# Side-chain substitutions in a minibinder against a molybdopterin synthase subunit

The target was the molybdopterin synthase sulfur carrier subunit of Drosophila melanogaster.

Target sequence: MNADGPVVNVHVLFFAKSRELANTPRSTVEVPTEITATELLDHLVSKFGLTSIRDNLILAHNESYIDNLSDRILFKEGDELAIIPPLSGG

Starting 67-residue minibinder: SREALEKLYREVVKRPGMPPEEADKELRKRLKKAKTKEERRLVIRAMIILHYVAESGGKFTFDMLFQ

Folding the sequences together gives this model.
């Protein structure tokens, strides 16, 4: 992840299996203010051990669905990211 | 809107006889079919509520969002 630009802290909320894998309901993570969804997902998967659910989770920025991994995301300090895997099988 | 979220919640999250796993599948299906940013946000909110309800053993209710 490129760390040359400005960064902010975001609050990551873990649901269901992601909470078990991350071993916490939430964490504060420093991210670049501009990043692609792919880069963000790769970082979170690596940092929190989410490999087993990577392909099935839903990622939402301030309750806004990130449906295209090539999208750029613009973060502000204190933004929320929700990690929402299936409740079962999915 | 609050009214739209409440309707979606009653139809899917608290539908009688619907287990949380099936509610989740329905919401994911609706998310894929949603055509506007507002519709997608509504479904995401409902999914988050579903997870809180499932984690609470049913103690979390829709009214708690607005109390």
């Amino acid at each position: 992840m490129n760390a040359d630009g400005p960064v902010v802290n975001v609050h990551v909320l873990f649901f269901a299996k992601s909470r078990e894998l991350a071993n916490t309901p939430r964490s504060t993570v420093e991210v670049p203010t501009e990043i692609t969804a792919t880069e963000l997902l790769d970082h979170l998967v690596s940092k929190f051990g989410l490999t087993s659910i990577r392909d099935n989770l839903i990622l939402a920025h301030n309750e806004s669905y990130i449906d295209n991994l090539s999208d750029r995301i613009l973060f502000k300090e204190g933004d929320e990211l929700a990690i929402i895997p299936p409740l079962s099988g999915g | 809107s609050r009214e739209a979220l409440e309707k979606l919640y009653r139809e899917v999250v608290k539908r009688p006889g619907m287990p949380p796993e099936e509610a989740d599948k329905e919401l994911r299906k609706r998310l894929k079919k949603a055509k506007t940013k507002e519709e997608r946000r509504l479904v995401i909110r409902a999914m988050i509520i579903l997870h809180y309800v499932a984690e609470s053993g049913g103690k979390f209710t829709f009214d708690m969002l607005f109390q």

The target site combined a hydrophobic strand surface (Ile58, Ala60, Ala82, Ile84) with loops bearing Phe15, Tyr65 and Leu87, and with the charged residues Arg19, Glu63 and Asp67. The binder covered it with helices 2 and 3. All structures and outcomes described here were computed rather than measured.

Each mutant was compared with the parent sequence, meaning the best design up to that point.

## R41Y, I44K and H51M

Once R41Y, I44K and H51M were in helix 3, predicted affinity was far lower. In the parent, Arg41 paired with target Glu63, Ile44 lay against target Ala60 and Tyr65, and His51 touched target Phe15 and Leu87. The mutant could not be placed reliably. Burying a charged lysine was a plausible cause, although no substitution was tested alone.

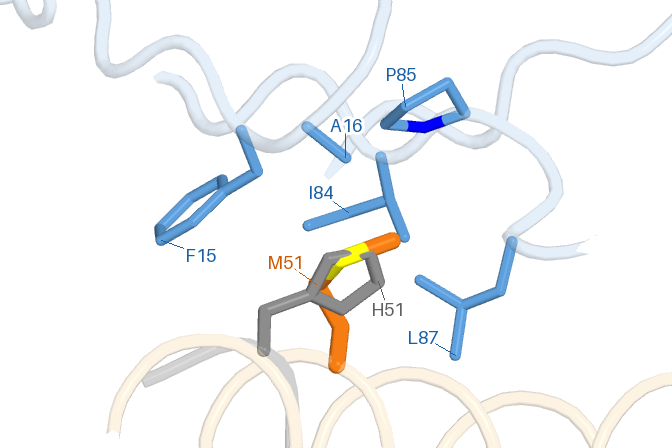
H51M is shown with the old side chain in gray, the new one in orange, and target residues including Phe15 and Leu87 in blue. Here and below, any dashes link polar atoms that lie close in one sampled model; the text counts only contacts that most of the models share.

## R28F and R41K

Carrying R28F and R41K, the binder formed a weaker predicted interaction than the parent sequence. Arg28 in helix 2 and Arg41 in helix 3 had hydrogen-bonded to the target backbone at Asn56 and Asn62, respectively. Phenylalanine kept only the packing against target Ile58, while lysine touched target Glu63 without a salt bridge. The lost polar bonds probably explained the decline.

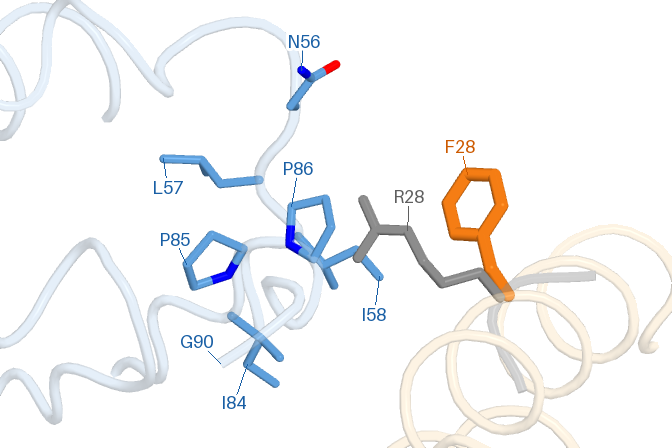
R28F is shown with target Asn56, Ile58 and Pro86.

## R40K and Y52R

For R40K and Y52R, the affinity prediction was an improvement over the parent. Both lay in helix 3. Lys40 preserved arginine's contact with target Tyr65 and added a salt bridge to Asp67. Arg52 only grazed target Leu13 and Phe15, whereas tyrosine had rested on Phe15. The new charge pair seemed the likelier source of the gain, and both substitutions were carried forward.

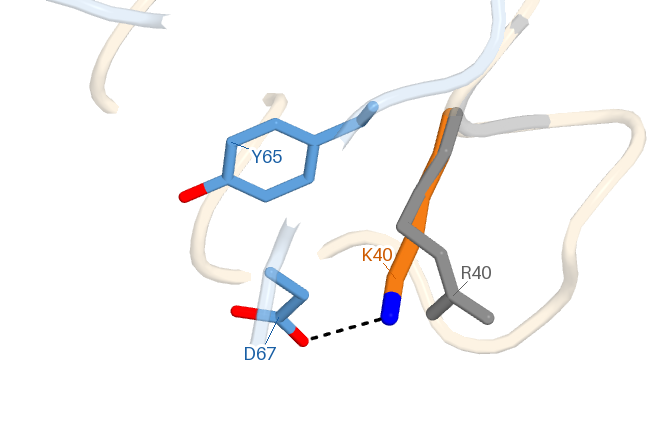
R40K is shown with target Tyr65 and Asp67.

## K25Y, I44W and E55S

K25Y, I44W and E55S were flagged for a large predicted loss of affinity. Lys25 had merely brushed target Ser88, but Glu55 had bonded to target Arg19 and the Ala16 backbone. No dependable model of the complex emerged. Tryptophan may have been too bulky for the space Ile44 occupied between target Ala60 and Tyr65.

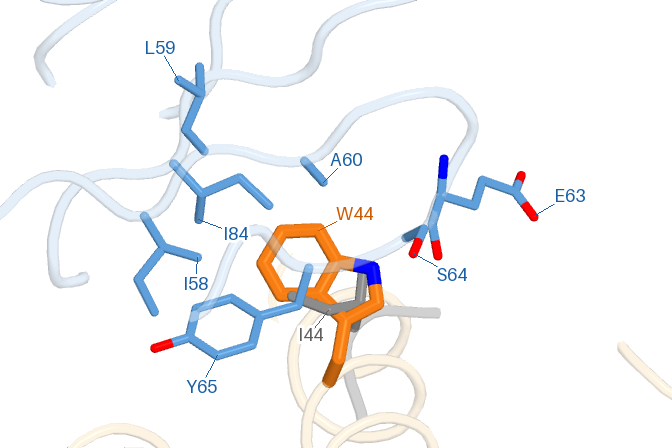
I44W is shown with target Ala60, Glu63 and Tyr65.

## L31M, I44N and R45Y

With L31M, I44N and R45Y, the binder's modelled hold loosened greatly. Leu31 in helix 2 had covered target Ile58 and Tyr65, and Arg45 had paired with target Glu63. The binding geometry again became uncertain. A polar asparagine on a hydrophobic surface and the removal of a positive charge could both have contributed.

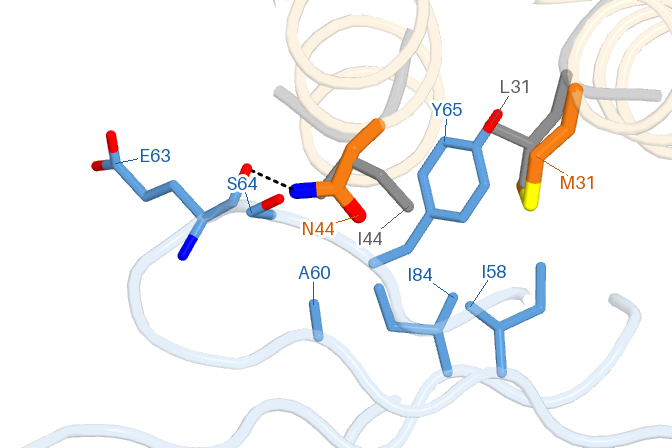
I44N and L31M are shown with target Ile58, Ala60 and Tyr65.

## K25A and I48M

Once K25A and I48M were introduced, predicted affinity was slightly higher. Ala25 gave up a marginal contact with target Ser88. In helix 3, Met48 retained isoleucine's contact with target Phe15 but reached Ala82 instead of Ile84, suggesting that a longer, flexible side chain fitted a little better. Both substitutions entered the parent sequence.

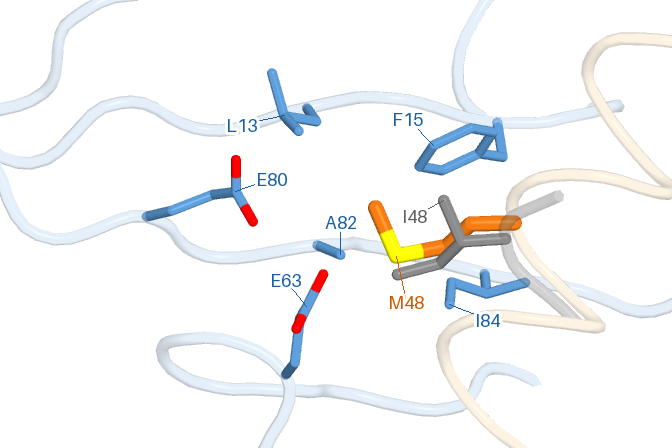
I48M is shown with target Phe15, Ala82 and Ile84.

## H51L and E55D

Carrying H51L and E55D, the binder roughly matched the parent in predicted strength. Leu51 kept histidine's contacts with target Phe15 and Ile84 but exchanged Leu87 for Pro85. Asp55, although shorter than glutamate, preserved the bonds to target Ala16 and Arg19. Gains and losses apparently balanced, and the parent was retained.

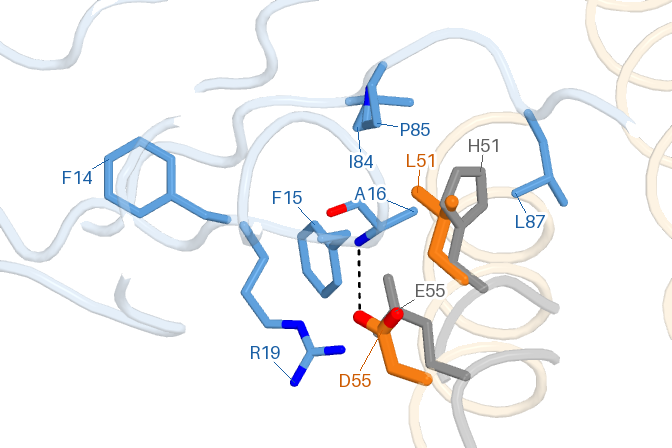
H51L and E55D are shown with target Phe15, Arg19 and Pro85.

## D24M and E55D

For D24M and E55D, the prediction was a steep decline in affinity. Asp24 in helix 2 had hydrogen-bonded to the backbone of target Leu87; methionine kept only the packing. Binder Glu21 also lost contact with target Ser88 and Gly89. Because Asp55 behaved as in the preceding mutant, D24M was the likelier cause.

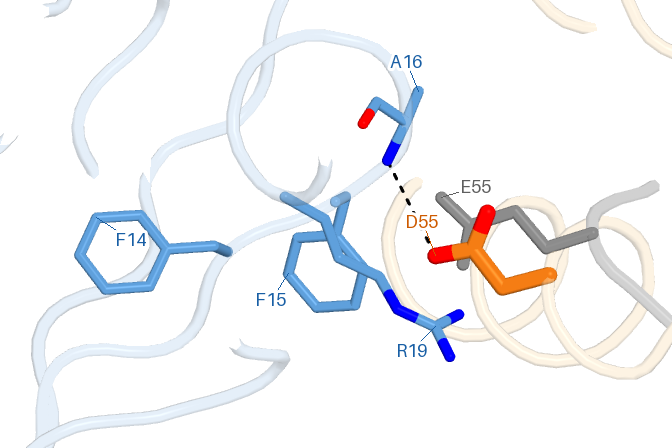
E55D is shown with target Ala16 and Arg19.

## D24M and H51M

D24M and H51M were flagged for a large loss of computed affinity. Met24 lacked the backbone hydrogen bond and scarcely reached the target, while Met51 traded target Leu87 for Pro85. Binder Leu50 also lost contact with Leu87. Although binder Ala25 now touched that residue, the pattern suggested a poorer grip on the target's C-terminal loop.

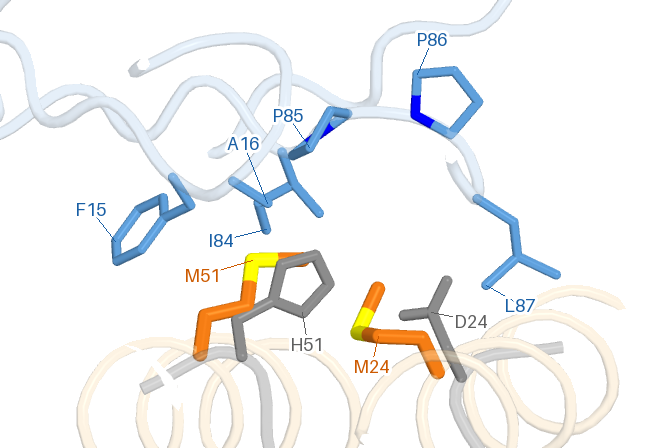
H51M and D24M are shown with target Phe15, Pro85 and Leu87.

## E38A, M48I and E55D

With E38A, M48I and E55D, the predicted hold loosened. Position 38 in helix 3 made no lasting target contact in either form. Restoring Ile48 removed the contact with target Ala82, and this time Asp55 formed no salt bridge to target Arg19. Either loss could have mattered; the first agreed with the earlier hint that methionine suited position 48.

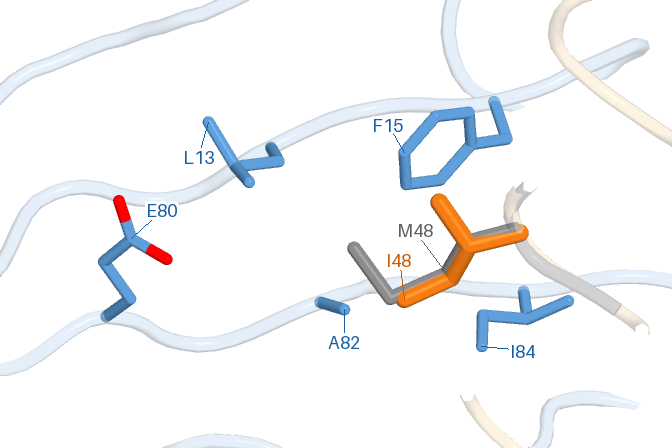
M48I is shown with target Phe15 and Ala82.

## H51L, A54Y and E55D

Once H51L, A54Y and E55D were in the sequence, predicted affinity was higher. Ala54 in helix 3 had hardly reached target Leu87, whereas tyrosine lay against both Leu87 and Ala16. Leu51 added target Pro85 to histidine's contacts, and Asp55 met target Phe15 but lost the Arg19 salt bridge.

H51L and E55D together had been neutral in the same parent, so the comparison attributed the gain to A54Y in this setting. Its ring probably filled space that alanine left empty. All three substitutions were carried forward.

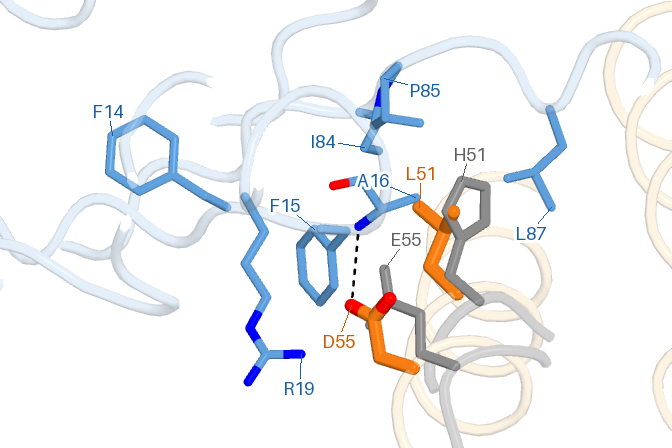
H51L and E55D are shown with target Phe15, Ala16 and Leu87.

## D24M and K33E

Carrying D24M and K33E, the binder was predicted to bind more weakly than its new parent. Position 33 in helix 2 had no stable target contact with either charge. Met24 again forfeited the hydrogen bond to target Leu87. Every mutant containing D24M had declined, which implicated that bond.

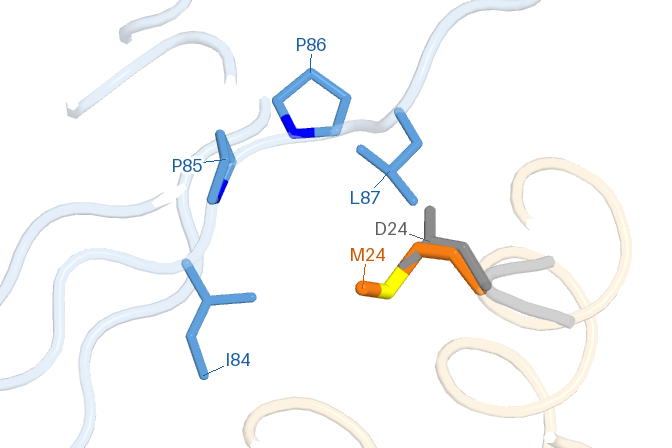
D24M is shown with target Pro86 and Leu87.

## E21N, R41T and L51S

For E21N, R41T and L51S, computed affinity fell far below that of the parent. Asn21 in helix 2 lost glutamate's contact with target Leu87, and Thr41 lost arginine's bonds to target Asn62 and Glu63. Ser51 kept target Phe15 but gave up Ile84, Pro85 and Leu87. The shorter side chains apparently weakened several parts of the interface at once.

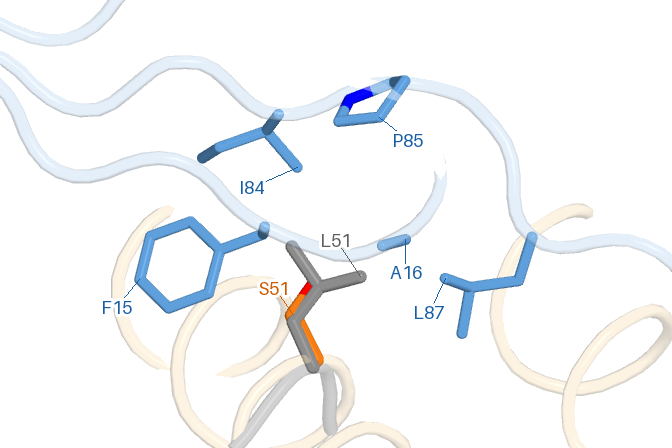
L51S is shown with target Phe15, Ile84, Pro85 and Leu87.

## R28N and D55W

R28N and D55W were flagged for a large predicted loss. Arg28 had bonded to the target backbone at Asn56 and Pro85, and Asp55 at Ala16. The mutant's placement was too uncertain to assign contacts. Asparagine was probably too short to replace arginine, and tryptophan may have crowded the target's Phe15 loop.

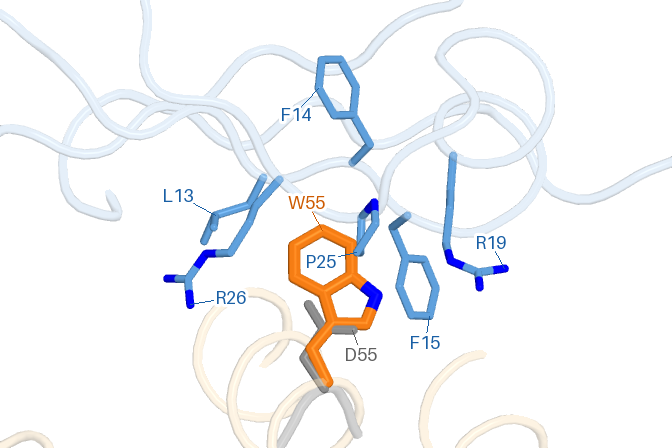
D55W is shown near target Phe15 and Arg19, with the old binder superimposed on the new pose.

## L51H and F66L

With L51H and F66L, the modelled hold loosened. Position 66 in helix 4 made no persistent target contact before or after. His51 lost leucine's contact with target Pro85, while binder Tyr54 and Asp55 lost their packing against target Ala16 and Phe15, respectively. Leucine thus appeared to suit Tyr54 better, although an indirect effect of F66L remained possible.

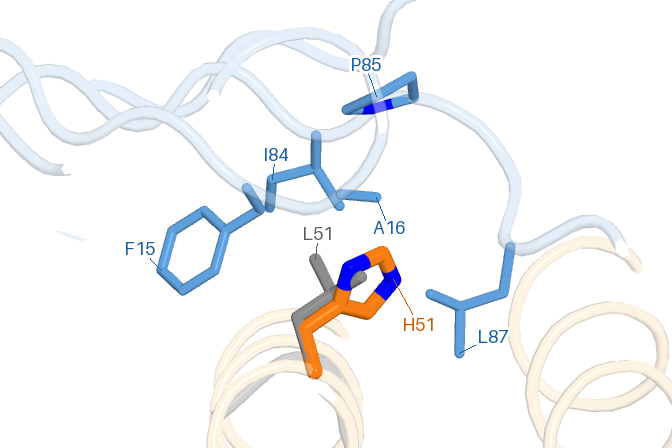
L51H is shown with target Phe15, Pro85 and Leu87.

## The final design and what the target favored

The best design came from the H51L, A54Y and E55D mutant, which also inherited K25A, R40K, I48M and Y52R. Its predicted binding was far better than that of the starting design, and its interface was modelled with confidence.

Final sequence: SREALEKLYREVVKRPGMPPEEADAELRKRLKKAKTKEEKRLVIRAMMILLRVYDSGGKFTFDMLFQ

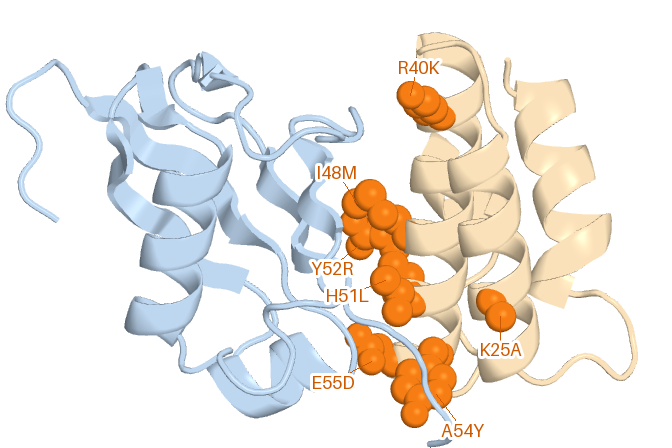
The final complex is shown with the target in pale blue, the binder in pale orange, and side chains that differ from the start as orange spheres.

The predictions favored a hydrophobic center on binder helix 3: isoleucine at 44 against target Ala60 and Tyr65, methionine at 48 and leucine at 51 around target Phe15, and tyrosine at 54 spanning target Ala16 and Leu87. Around this center, they favored side chains that bonded to the target backbone, namely Asp24, Arg28, Arg41 and an acidic residue at 55. Positive charges at binder positions 40, 41 and 45 complemented target Asp67 and Glu63.

The predictions disfavored mutants with a charged, polar or very bulky residue at 44, methionine at 24, serine at 51, a nonacidic residue at 55, or a replacement for Arg28 or Arg41. Because substitutions came in groups, most of these preferences remained inferences. The best-supported gain came from enlarging a side chain that had scarcely reached the target while keeping the backbone hydrogen bonds intact.